The site on this target, baculoviral IAP repeat-containing protein 5.1-like from a cypriniform fish, poses a mixed chemical problem. Its loops are rich in acidic side chains, with prolines and aromatic rings set among them. A binder has to cover those nonpolar surfaces without leaving charges or backbone groups stranded away from water. Here the binder is a nanobody of 112 residues.

Target sequence: MSNAEVIASRLLTFNQMYSYEKRLQTFSEWPFREDCQCTPELMAKAGFVHCPSENEPDVACCFYCLRELEGWEPEDNPWSEHAKRSPNCAFLHMKKTFDKLTAIEYFQLEQERLRIYIKKMGHRKIAFFRDEVETTSKNLRALI

Starting nanobody: EVQLVESGGGLVQAGGSLRLSCVASGITSLTRAIAWYRQPPGNERDWVATIHKTKANYADSVKGRFTVSRDNAKNTLYLQMNSLEPEDTATYYCWDFKNKIWGQGTLVTVSS

A model of the two together, with the target as the first chain:
């Protein structure tokens, strides 16, 4: 399981996801289009990127804070769901669109995004190591 | 337990029509969102259509040719496929968003 490798890949590729249009393009296979709240447009406006898996076609991930949400229903409001689950995400508090950010504002956002990603990668690696220790301990006990 | 069972697939000539059925068993919530997906041979699953209540959304590639309908008395979702093209050849699946289950699939083959 390469959860840390997934986060590392996203570190390199999600910097372009400050663009609303780039986020919107990821929703071409999104199953909710019309007569619903969780449209591709509103999903992208809320900072989400479509991240489907083989078994879960409606997984969405915030490009900035990496919050993953699934189990979407047509009446779910993407902004509200994002804010409920990650109220401190700096993307949700941006006062400007990406094209209006100064270089310093962009750099500050990128510093925080990178810090978030690095912290989550480290957490995933620590969790993986702890799982390996637990498995080894269980195997040693079985030799008794 | 909720199960989805697709049926109605088969071999059809280009330009023909088929009607697929997806029967839900158990305590079903067909008033919730249910979708049709398809998996062409050797490819990933593609979204086809979603129905919620009485409203349906369609992928661009099938809009105007495919129609989803629902019969709540029979707990059945239908996919009417008209003007079939060889590119519509795929295994067709139902997906229930609430219960996160797939059906077993039904194969549709469109010959030229």

Residues are numbered sequentially along each chain, not by an antibody convention. All structures and outcomes here are predictions, with no measured affinities behind them.

In the starting model, the nanobody's CDR2 lies along the target's P31 to D35 stretch, and its CDR3 reaches target P31, F32 and nearby acidic residues. Framework residues meet target E29, P31, R33 and P57. Each variant is built on the working design, the best so far, and compared with it.

## Variant 1: K55→H

Following K55→H, the binder is predicted to bind the target less tightly. This CDR2 lysine rests against target D35, and with histidine the binder cannot be placed reliably. A long, positive side chain plausibly suits an aspartate neighbor better than a shorter, mostly neutral ring does. K55 stays.

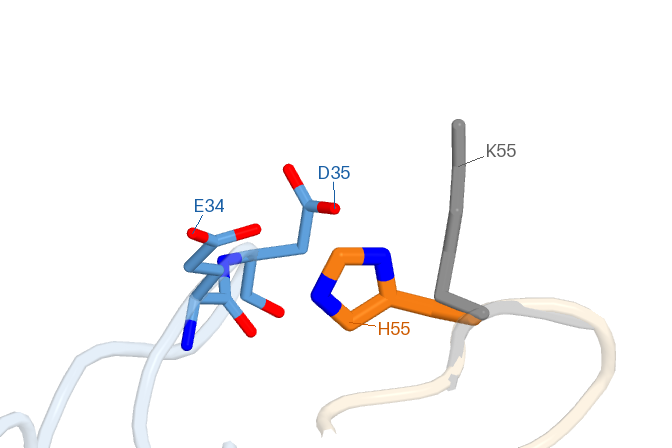
K55→H near target E34 and D35, with the variant overlaid on the earlier pose, the old side chain gray, the new one orange and target residues blue. Here and below, any dashes link polar atoms that lie close in one sampled model; the discussion ignores those that don't recur across predictions.

## Variant 2: N57→H

Predicted affinity after N57→H stands below that of the working design. In CDR2, N57 lies against target R33 and E34 and hydrogen-bonds to the backbone of both. The histidine variant has no dependable binding geometry. Its ring may fail to reproduce the amide's bonds while covering too little new surface to compensate, and the mutation is dropped.

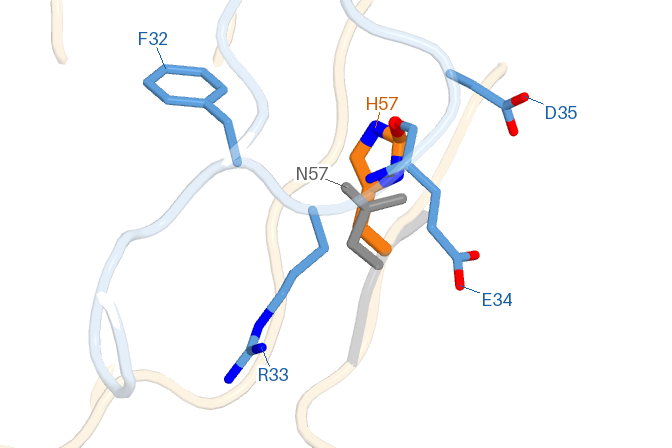
N57→H beside target F32, R33, E34 and D35.

## Variant 3: T50→R

Modelled binding with T50→R worsens. T50, in CDR2, hydrogen-bonds to the backbone of target P31 and sits against target F32. Arginine leaves the binder's placement uncertain, probably because a long, charged side chain fits poorly where a compact one lies so close to the target. Threonine is retained.

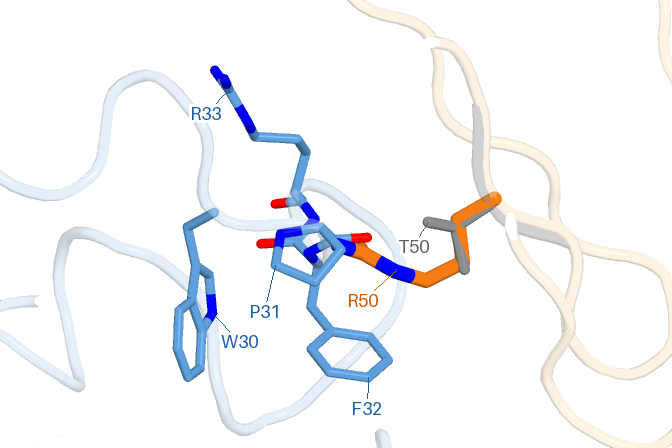
T50→R overlaid on the earlier pose, with target W30, P31, F32 and R33.

## Variant 4: N57→W

In the N57→W variant, the binder's hold on the target is predicted to be stronger. Tryptophan gives up the asparagine's hydrogen bond to target R33 but still lies against that residue and bonds to the E34 backbone. It also reaches target F32, C36 and P74, while binder K55 gains a hydrogen bond to the backbone of target D35.

The large indole seems to span nonpolar surface beyond the reach of asparagine or histidine, while still offering a hydrogen-bond donor. This variant becomes the working design.

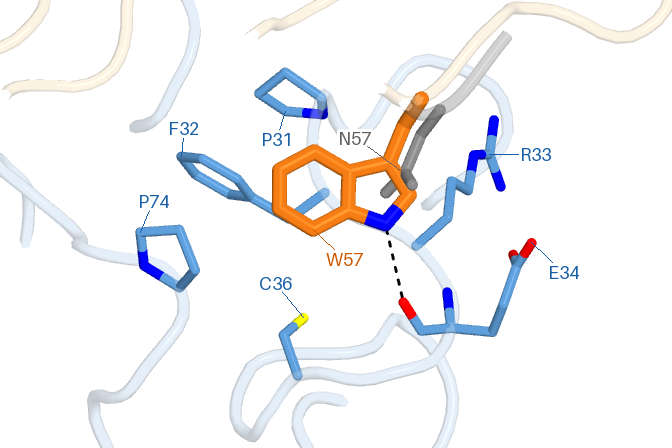
N57→W among target P31, F32, R33, E34, C36 and P74.

## Variant 5: F97→L

Following F97→L, the binder is expected to bind far less tightly. The CDR3 phenylalanine contacts target P31, F32 and D58, whereas the leucine variant yields no trustworthy arrangement. Leucine is hydrophobic too, but lacks the broad, flat face that may be needed against a proline and another aromatic ring. F97 stays.

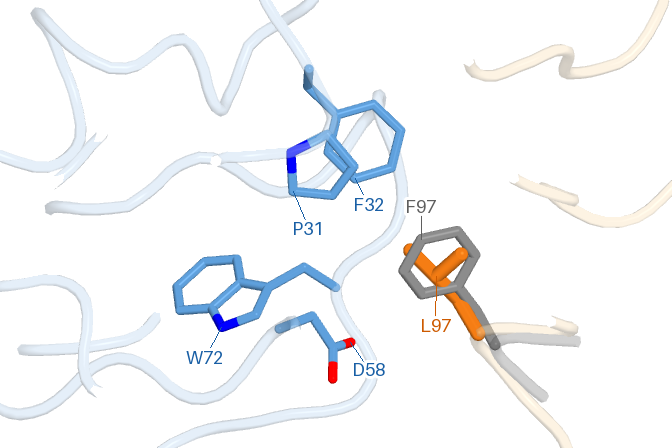
F97→L with target P31, F32, D58 and W72.

## Variant 6: T50→S

Computed affinity after T50→S falls far below that of the working design. Serine keeps a hydroxyl that could in principle bond to the target P31 backbone, yet the complex is no longer modelled with confidence. Threonine's methyl group may fill space beside target F32 and orient the hydroxyl. Together with the arginine result, this suggests a closely fitted position, and T50 remains.

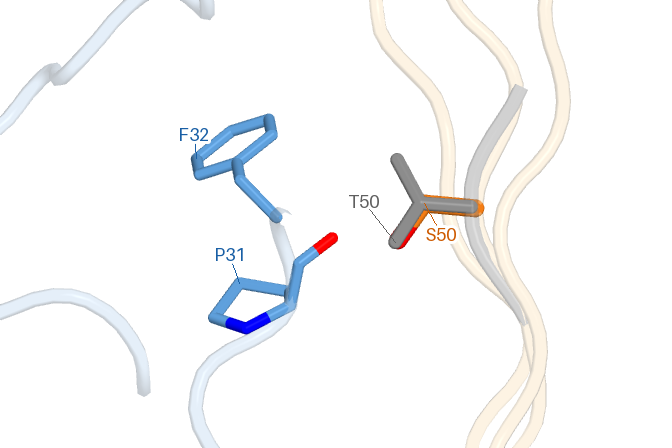
T50→S overlaid on the earlier pose, next to target P31 and F32.

## Variant 7: K53→E

Predicted binding with K53→E improves. Neither lysine nor glutamate at this CDR2 position makes a persistent contact with the target, so the contacts do not explain the gain. Simple charge attraction is an unconvincing reason too, since the site is already acidic. An indirect effect on the loop is possible. E53 joins W57 in the working design.

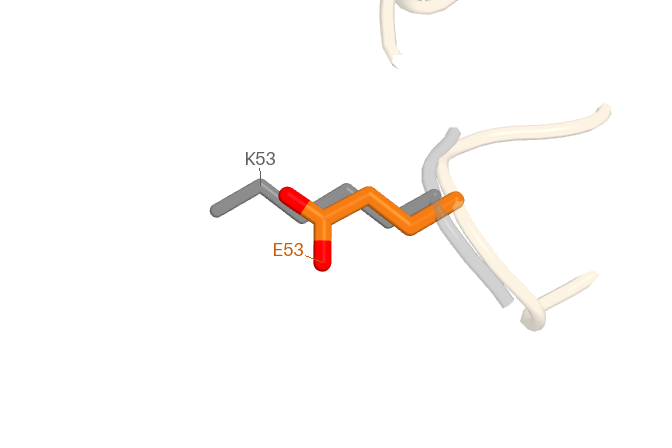
K53→E, with no target residue near enough to be drawn.

## Variant 8: F97→Y

In the F97→Y variant, the binder's computed hold on the target is much weaker. Tyrosine preserves the ring that meets target P31, F32 and D58, but the binder finds no well-defined position. The added hydroxyl may crowd the interface or be buried without a partner. Aromatic character alone appears insufficient, and phenylalanine is kept.

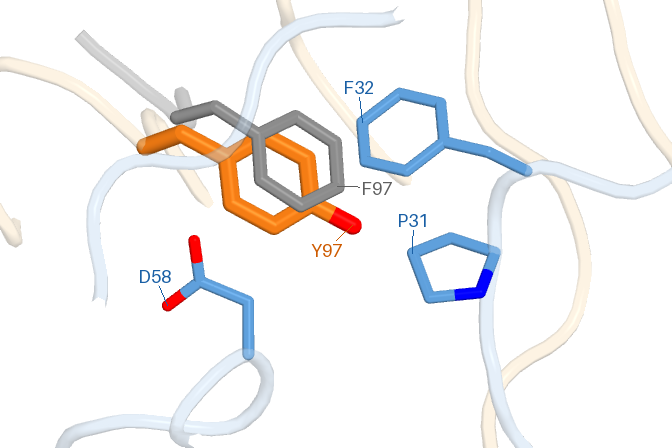
F97→Y facing target P31, F32 and D58.

## Variant 9: A33→D

Following A33→D, the binder is predicted to bind much less tightly. In the working design, this CDR1 alanine only grazes target F32. With aspartate, the model gives no clear binding mode. The mutation adds both bulk and negative charge beside a nonpolar ring in an acidic region, and either could be costly. It is set aside.

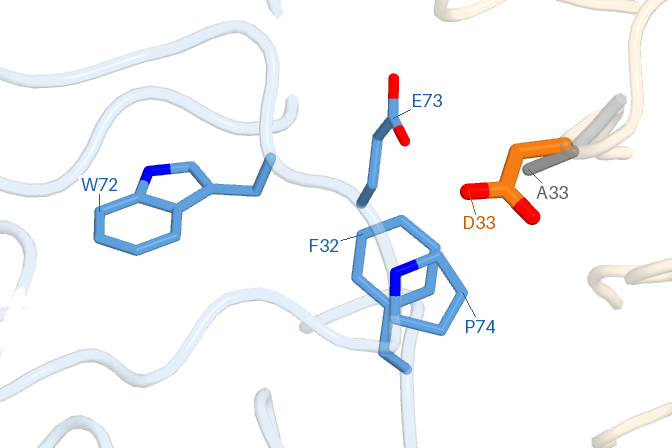
A33→D overlaid on the earlier pose, with target F32, W72, E73 and P74.

## Variant 10: A33→L

Expected affinity after A33→L stands far below that of the working design. Leucine might seem able to extend alanine's light contact with target F32, but the binder's position again becomes unreliable. Since leucine is uncharged, lack of room is the simplest explanation it shares with aspartate. A33 stays.

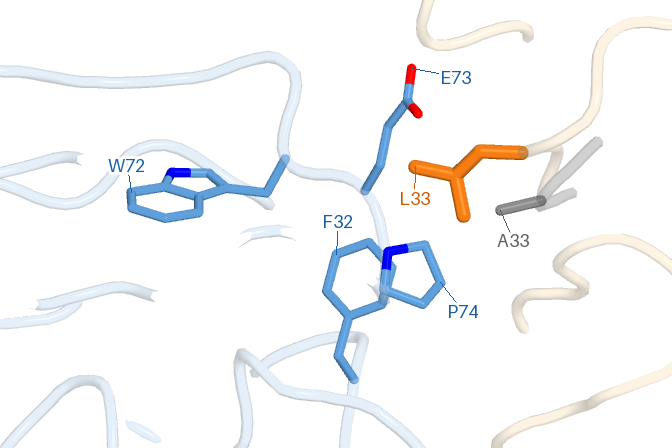
A33→L near target F32, W72, E73 and P74.

## Variant 11: H52→Y

Modelled binding with H52→Y improves. The CDR2 histidine lies against target P74. Tyrosine keeps that contact and extends to target E75, both touching it and hydrogen-bonding to it. The longer side chain appears well matched to this spot, offering a ring to the proline and a polar tip to the glutamate.

Elsewhere, binder A33 settles against target P74 and binder K55 against target D35, while binder F97 loses contact with target D58. Y52 is carried forward with E53 and W57.

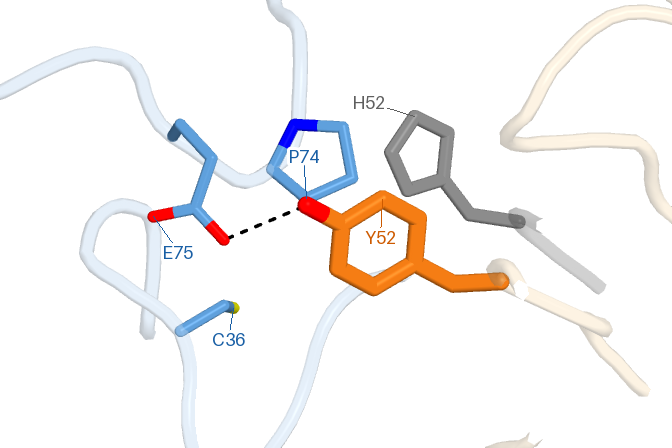
H52→Y with target C36, P74 and E75.

## Variant 12: F97→M

In the F97→M variant, the binder's hold is predicted to be far weaker. Methionine still touches target P31 and F32, as phenylalanine does. Binder W95 gains contact with target D58, and binder A33 loses target P74. Touching the same residues need not mean fitting them equally well, and a flexible chain probably supports this patch less effectively than a rigid ring. F97 is retained.

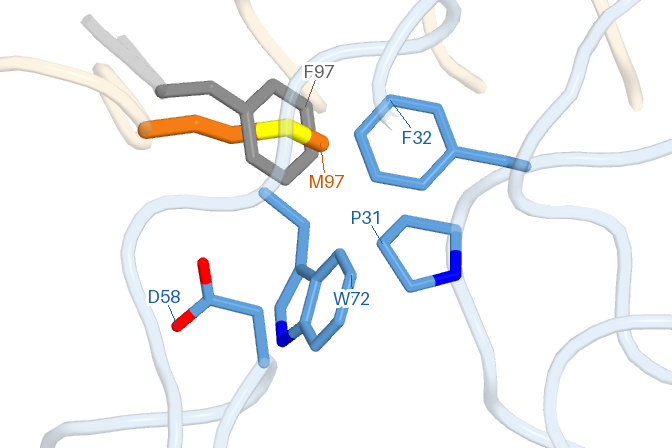
F97→M beside target P31, F32, D58 and W72.

## Variant 13: R32→H

Following R32→H, the binder is expected to bind about as tightly as the working design. This CDR1 arginine merely brushes target E75, and histidine makes no lasting contact. Despite the opposite charges, the arginine and glutamate seem to contribute little as a pair. With no clear gain, the working design keeps R32.

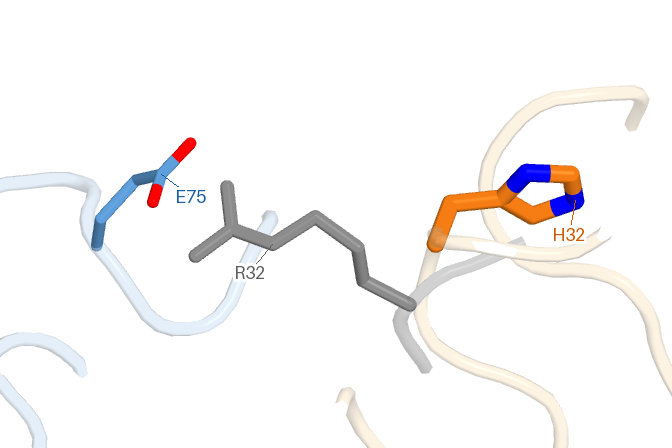
R32→H and target E75.

## Variant 14: F97→L

Predicted affinity after F97→L, now in a binder carrying E53 and Y52, stands far below that of the working design. This time the contacts can be read: leucine keeps target F32 but loses P31. As with methionine, binder W95 picks up target D58 while binder A33 loses target P74. The repeated outcome supports the inference that phenylalanine's shape matters, and F97 stays.

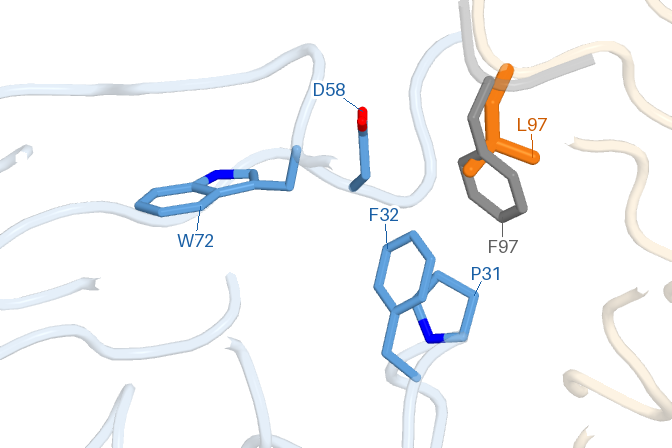
F97→L in the Y52 background, with target P31, F32, D58 and W72.

## Variant 15: A33→I

Computed binding with A33→I worsens sharply. The binder's alanine now rests against target P74, and branched isoleucine leaves the complex without a credible arrangement. As with aspartate and leucine, the likely trouble is too much bulk for the space. The mutation is not kept.

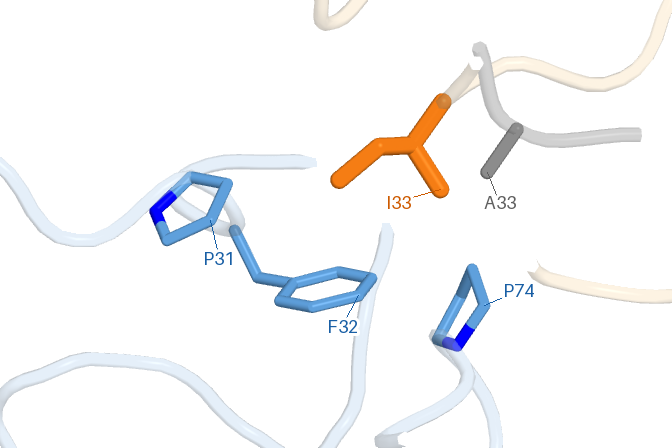
A33→I near target P31, F32 and P74.

## What this target wants

The best design is variant 11, carrying H52→Y/K53→E/N57→W. It is predicted to bind far better than the starting nanobody, and its interface is modelled with confidence.

Final sequence: EVQLVESGGGLVQAGGSLRLSCVASGITSLTRAIAWYRQPPGNERDWVATIYETKAWYADSVKGRFTVSRDNAKNTLYLQMNSLEPEDTATYYCWDFKNKIWGQGTLVTVSS

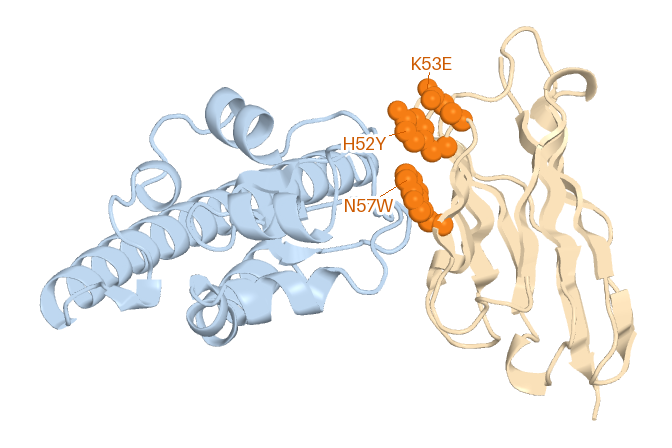
The whole final complex, with the target pale blue, the binder pale orange and the side chains that differ from the start as orange spheres.

The predictions favor aromatic side chains matched to their positions. Binder W57 covers target F32, R33 and C36 and bonds to the E34 backbone. Binder Y52 pairs contact at target P74 with a hydrogen bond to E75. Binder F97 fits target P31 and F32, where leucine, methionine and tyrosine all fare much worse.

Around these rings, the models favor a small alanine at binder position 33, threonine at 50 for the target P31 backbone, and lysine at 55 beside target D35. Glutamate is preferred to lysine at binder position 53 for reasons the contacts leave open, while position 32 tolerates histidine.

Binder Y37, W95 and W102 meet target P57, binder W47 lies along target E29, P31 and R33, and binder K100 forms a salt bridge with target E70. None of these is varied, so their preferences remain untested, as does the cost of binder D46 lying near the like charge of target E29.

On the binder, the predictions argue against adding bulk at 33, lengthening or trimming T50, putting histidine at 55 or 57, or assuming that a similar side chain can stand in for F97.